# Substitutions in a minibinder against a Carnobacterium protein

The target was the uncharacterized 9.1 kDa protein in the BM1 immunity protein 3' region of Carnobacterium maltaromaticum.

Target sequence: MATITDLLNDLKIDLGNESLQNVLENYLEELEQANAAVPIILGRMNIDISTAIRKDGVTLSEIQSKKLKELISISYIKYGY

Starting binder sequence: SVKEELAEAKAKLRRVRKFRRQSRRNLRRFRKIIAEFEADIANGAPQVGEPFRDHFEILKESFRNSQEHHVVIEEVIPRLIARIAILEALS

Predicted complex (target, then binder):
């Protein structure tokens, strides 16, 4: 959880879109409260980031993209079933 | 006790069914946004460049992971239903 929180905070700081920054804050709160749904939450987050890149011209830095890829890899491991 | 195990299994089934609904919605949204990225690339939209294409690869990986997670969800549900049936017979 700390690694996920650190990566999300780094993504939030470096995004050039205030609306997307607010959405990421909501995901951070949701992740702190709901560990059993992590792959679903992160999937939804990636969809929202991708939408912003497409619609709002948001560009992720190389560092941000690497952190997002790391987050996706972590969510793949954390099934609690 | 058998009664405690039954209650836990039923609660887990409700939780996993909720995850299935959420996962189905995510998969529909993934398919839509992936198709939109493909169209942008094909049409040469102004935002298409190396960062856009790099992110498209990340998006596709996230979709694959979400598909794999959804399979796990679908496999768990009949196992829980069967376990509940056994526990009900024992209680």

All structures, and the effect of each substitution, were predicted computationally rather than measured.

## H69→M

Binder H69, in helix 2, lay against target P39, I40 and Y81 and hydrogen-bonded to that tyrosine. With methionine, predicted affinity worsened, and the starting design remained the incumbent. M69 kept the packing and reached target Y76, but lost the hydrogen bond. Methionine may have suited its neighbours in this sequence poorly, though the contacts left the cause unsettled.

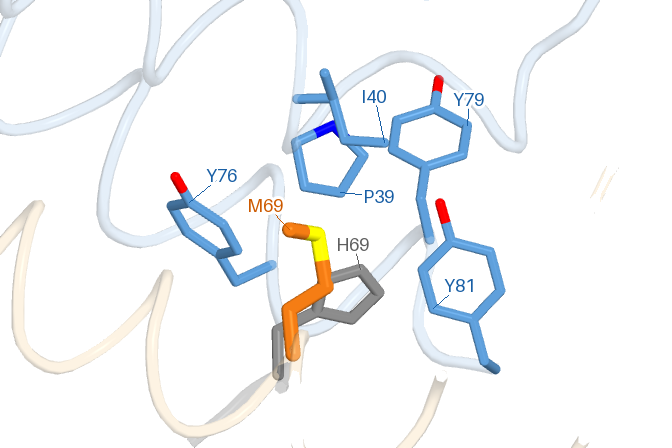
H69→M is shown with the old side chain gray, the new one orange, and target P39, I40, Y76 and Y81 blue. In every panel, a dashed line is a polar contact in that particular model; the text goes by what most predictions agree on, which may be fewer bonds.

## H55→G + N65→H

In helix 2, binder H55 hydrogen-bonded to target S50 and touched target I53, while binder N65 contacted target Y76 and the target I72 backbone. Given both substitutions, modelled binding stayed level, and neither was kept. Glycine surrendered nearly all contact, whereas H65 rested against target I72 and Y76, so opposing effects may have cancelled.

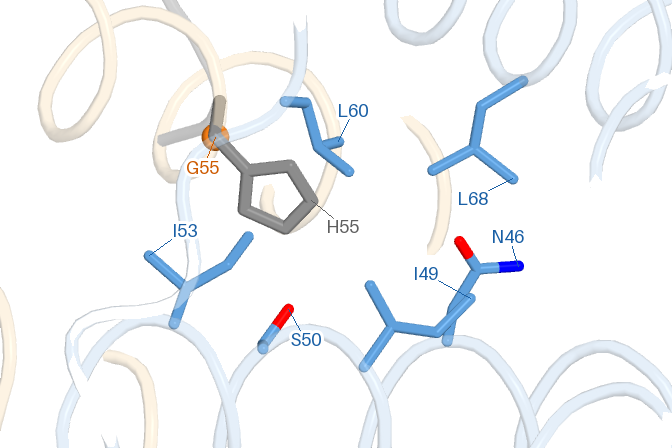
H55→G is shown near target N46, S50 and I53.

## K18→R

Binder K18, in helix 1, had no stable target contact. The arginine mutant was predicted to bind no differently from the incumbent and was set aside. R18 only grazed target N35, consistent with a charge-preserving exchange at the interface's edge.

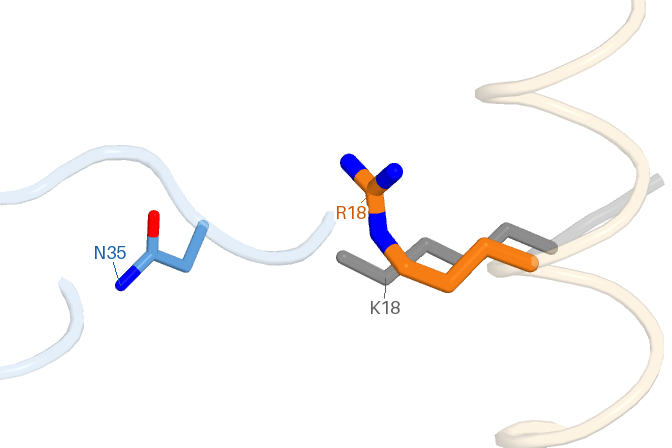
K18→R is shown beside target N35.

## E68→A

Binder E68, in helix 2, hydrogen-bonded to target Y76. With alanine, predicted affinity was maintained, and the incumbent stood. A68 made no lasting contact, suggesting that the bond had contributed little.

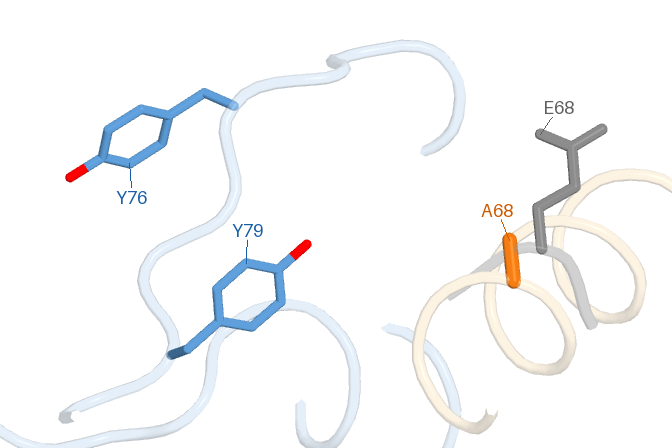
E68→A is shown with target Y76 and Y79.

## F37→W + I73→M

Binder F37, in helix 1, lay against target S50 and R54; binder I73, in helix 2, brushed target I40 and Y81. Computed binding stayed level, and the pair was not retained. W37 added target I53 and a hydrogen bond to the target S50 backbone, and M73 met target Y81. Contacts lost elsewhere may have offset these gains.

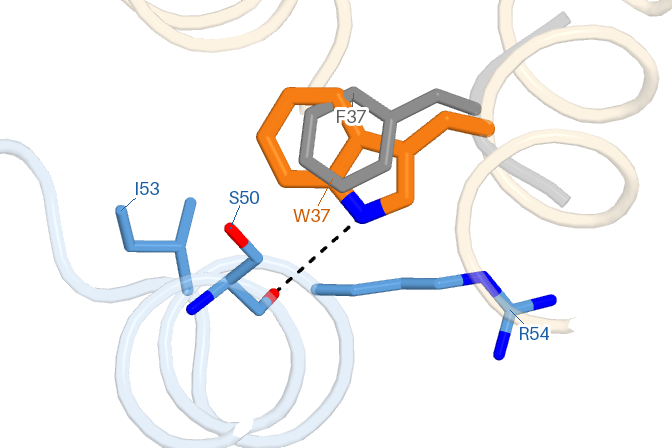
F37→W is shown with target S50, I53 and R54.

## F19→M + H69→F

Binder F19, in helix 1, touched target A36, A37, I40 and Y81, sharing the last two with binder H69. The mutant was predicted to bind much like the incumbent, which stayed. M19 lost target A36, while F69 traded histidine's hydrogen bond for contact with target Y76, apparently an even exchange overall.

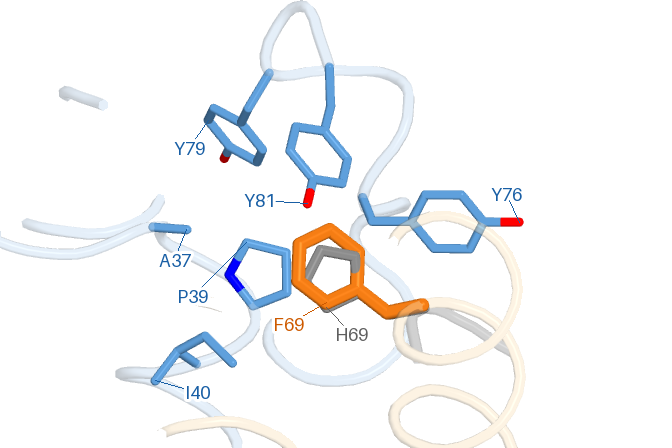
H69→F is shown with target P39, I40, Y76 and Y81.

## D54→R + H55→Q

In helix 2, binder D54 had no persistent partner, and binder H55 contacted target S50 and I53. Predicted affinity improved slightly, making this mutant the incumbent. Q55 preserved histidine's packing and hydrogen bond, while binder R54 bonded to the target L60 backbone and lay against target E62. A positive charge near that glutamate plausibly helped, although neither substitution was tested alone.

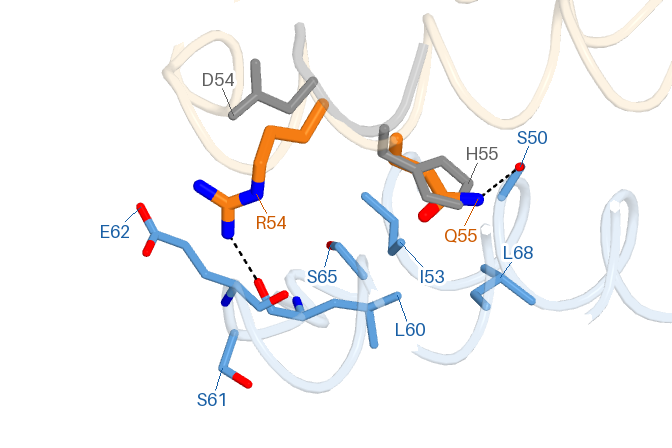
D54→R + H55→Q is shown with target S50, I53, L60 and E62.

## N65→Y + V76→D

Further along helix 2, binder N65 contacted target Y76, partly through a backbone hydrogen bond, and binder V76 touched target Y81. Modelled binding rose, and both substitutions were carried forward. Y65 lay against target I72 and Y76, D76 hydrogen-bonded to target Y81, and binder Q55 gained a bond to target N46. The broader aromatic surface, the new polar contacts or both could have been responsible.

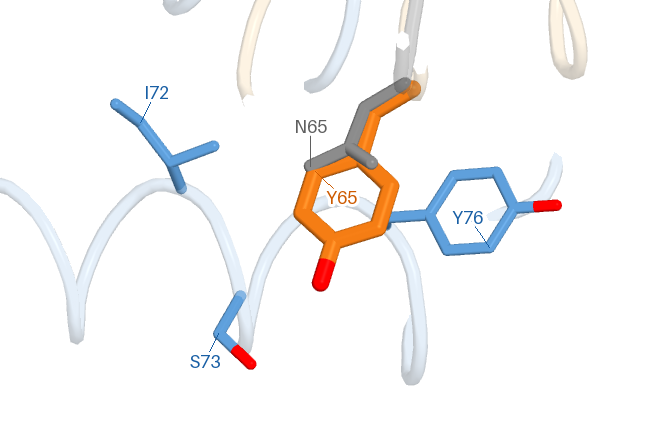
N65→Y is shown with target I72, S73 and Y76.

## F19→W + Y65→I

Binder F19 now touched target A37, I40 and Y81, and binder Y65 covered target I72 and Y76. This mutant was no different from the incumbent in predicted binding and was dropped. W19 added target A36 and a bond to the target N35 backbone, while I65 lost target I72. Gains from the larger ring may have balanced that loss.

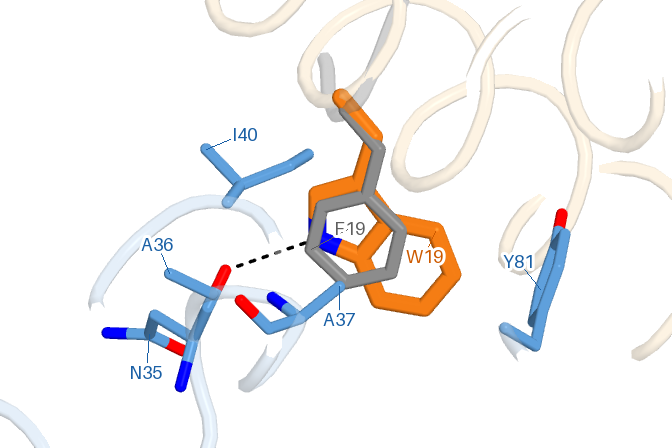
F19→W is shown with target N35, A36, A37, I40 and Y81.

## P51→G

Binder P51, early in helix 2, only skimmed target T59 and L60. With glycine, predicted affinity worsened, so proline stayed. G51 still grazed target T59, but binder Q55 and S62 lost their hydrogen bonds to target N46. Glycine's flexibility may have loosened the helix's placement.

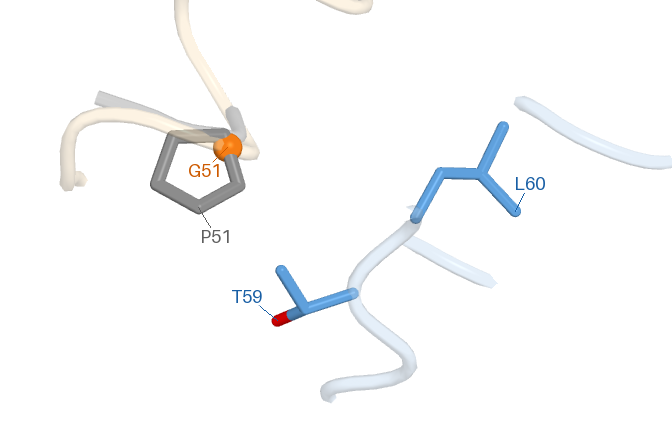
P51→G is shown near target T59 and L60.

## F19→D

The ring of binder F19 rested on target A37, I40 and Y81. Given aspartate, computed binding rose, and the mutant became the incumbent. D19 touched only target I40, binder H69 gained target G80, and binder D76 lost its bond to target Y81. These mostly reduced contacts did not explain the gain.

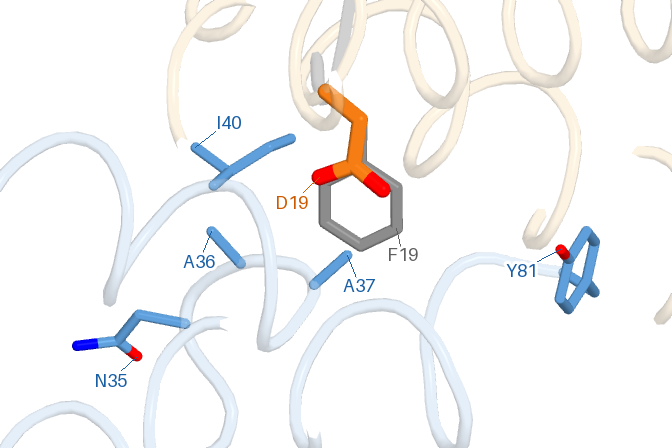
F19→D is shown with target A37, I40 and Y81.

## H69→M with D19 present

Binder H69 now contacted target P39, I40 and G80, without its original hydrogen bond. The methionine mutant was predicted to be a stronger binder than the incumbent and replaced it. M69 nestled against target P39, I40, Y76 and Y81, and binder D19 gained a hydrogen bond to target Y81.

The same substitution had been unfavourable in the starting design. Here histidine had no bond to forfeit, and replacing bulky F19 may have let methionine and aspartate share the tyrosine, although the other retained substitutions could also have mattered.

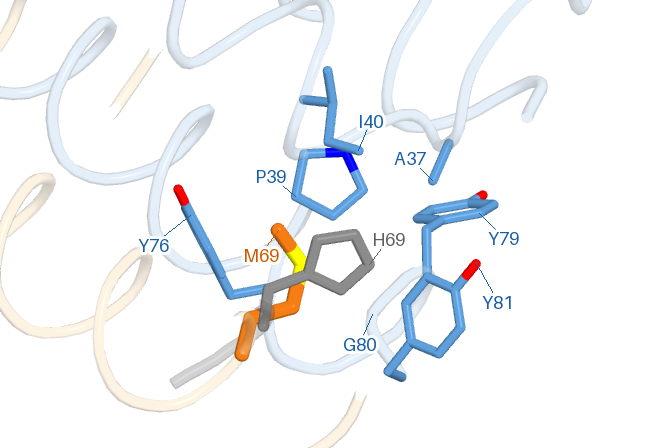
H69→M is shown with target P39, I40, Y76, G80 and Y81.

## A45→L

Binder A45, in the loop between the helices, had no stable target contact. With leucine, predicted affinity was maintained, and alanine was kept. L45 also found no partner, so its extra hydrophobic surface probably went unused.

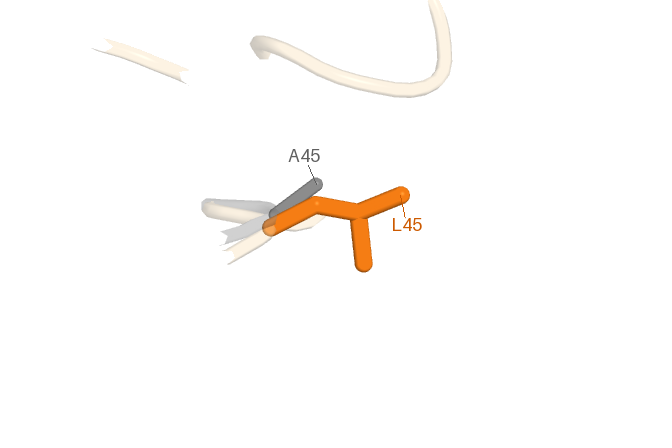
A45→L is shown with no target residue close enough to draw.

## E61→Y + M69→V

In helix 2, binder E61 grazed target K69, while binder M69 spanned target P39, I40, Y76 and Y81. Modelled binding dropped, and the pair was rejected. Y61 touched target I72 and hydrogen-bonded to target S73. V69 gained target Y79 but lost target I40 and Y76, and binder V16 and D19 lost target Y81. Valine's shorter reach was a plausible cause, but was not isolated.

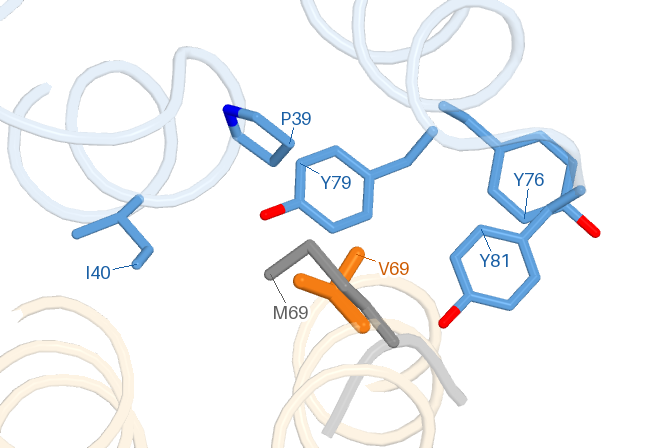
M69→V is shown with target P39, I40, Y76, Y79 and Y81.

## V16→K + N26→F

In helix 1, binder V16 touched target Y81, and binder N26 hydrogen-bonded to the target I40 backbone. The mutant matched the incumbent in predicted binding and was not adopted. F26 spread across target I40, G43, R44 and I47, but K16 had no steady partner and binder D19 lost hydrogen bonds, perhaps cancelling the added packing.

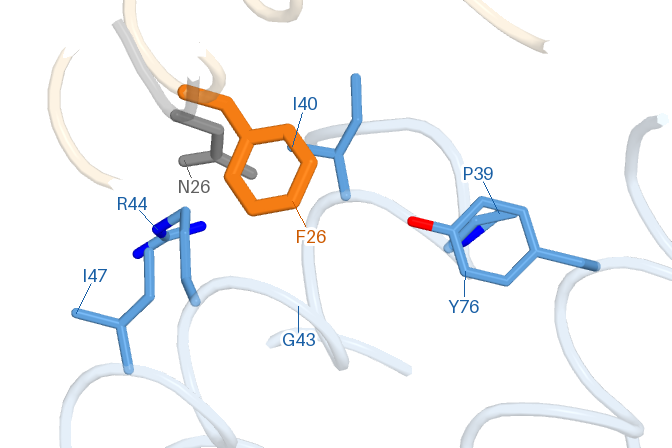
N26→F is shown with target I40, G43, R44 and I47.

## D40→S

Binder D40, late in helix 1, formed a salt bridge with target R54. With serine, predicted affinity worsened, and aspartate was retained. The short, neutral S40 scarcely reached the arginine. The lost charge pair was the likeliest cause, though binder D19 also lost hydrogen bonds.

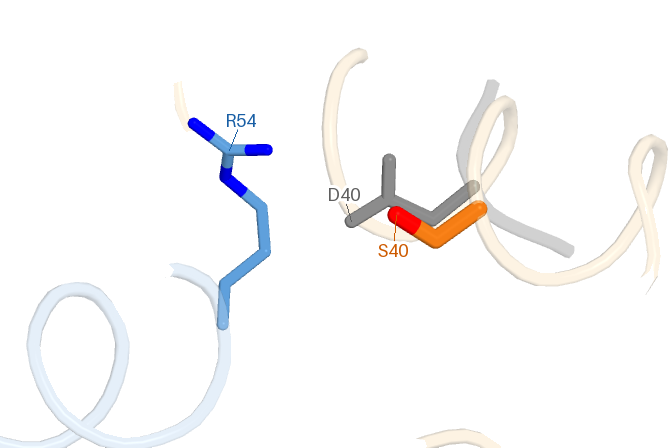
D40→S is shown beside target R54.

## D19→M + L59→N

Binder D19 touched target I40 and hydrogen-bonded to target Y81 and the target A37 backbone; binder L59, in helix 2, lay against target S50. Computed binding fell, leaving the incumbent in place. M19 contacted aspartate's partners without hydrogen bonds, while N59 bonded to target N46 and S50. Losing aspartate's bonds or leucine's nonpolar packing could each have been costly.

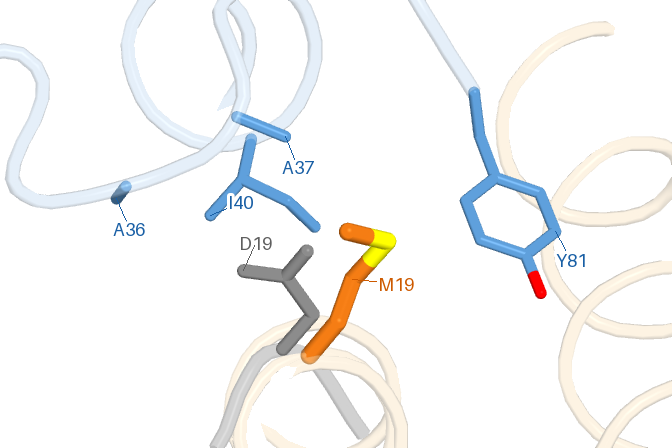
D19→M is shown with target A37, I40 and Y81.

## F30→Y + R54→L

Binder F30, in helix 1, covered target G43 and I47, and binder R54 engaged target L60 and E62. The mutant was predicted to bind no differently from the incumbent and was not kept. Y30 preserved the ring's contacts; L54 lost the backbone hydrogen bond but touched target E62 and S65. Arginine therefore appeared replaceable, at least in this pairing.

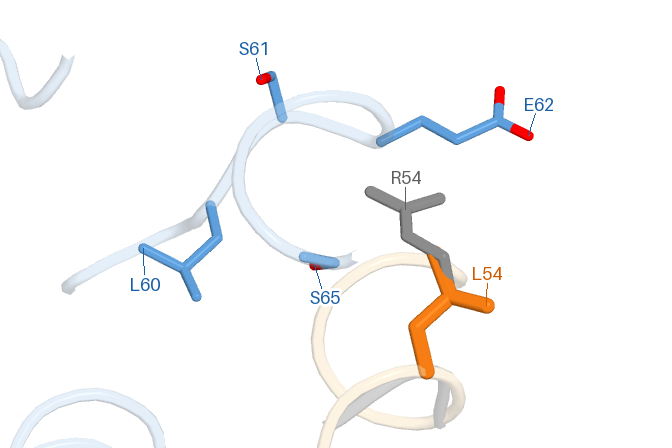
Binder R54→L is shown with target L60, E62 and S65.

## The final design and what the predictions favor

The best design carried F19→D + D54→R + H55→Q + N65→Y + H69→M + V76→D. It was predicted to bind far better than the start, with a confidently modelled interface.

Final binder sequence: SVKEELAEAKAKLRRVRKDRRQSRRNLRRFRKIIAEFEADIANGAPQVGEPFRRQFEILKESFRYSQEMHVVIEEDIPRLIARIAILEALS

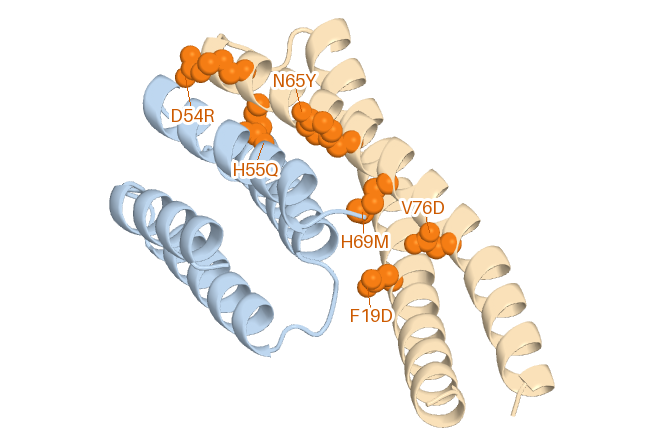
The final complex is shown with the target pale blue, the binder pale orange and the substituted side chains as orange spheres.

Around target P39, I40, Y76 and Y81, the predictions favored a long, flexible hydrophobic side chain at binder position 69, together with a small hydrogen-bond acceptor, aspartate, at 19. Methionine at 69 helped only in the later sequence, so its value depended on context. Binder Y65 covered target Y76, although its benefit was seen only together with binder D76.

Along the rest of the interface, the favored design placed an aromatic ring at binder position 30 over target G43 and I47, and another at binder position 37 against target S50 and R54. Binder Q55 supplied hydrogen bonds to target N46 and S50, beside the nonpolar binder L59. The predictions also favored an acid at binder position 40, opposite target R54, and proline over glycine at binder position 51.

They argued against serine at binder position 40 and against the pairs E61→Y + M69→V and D19→M + L59→N. Extra bulk was no reliable route to stronger predicted binding: mutants with tryptophan at binder position 19 or 37, or phenylalanine at 26, added local contacts without an overall gain.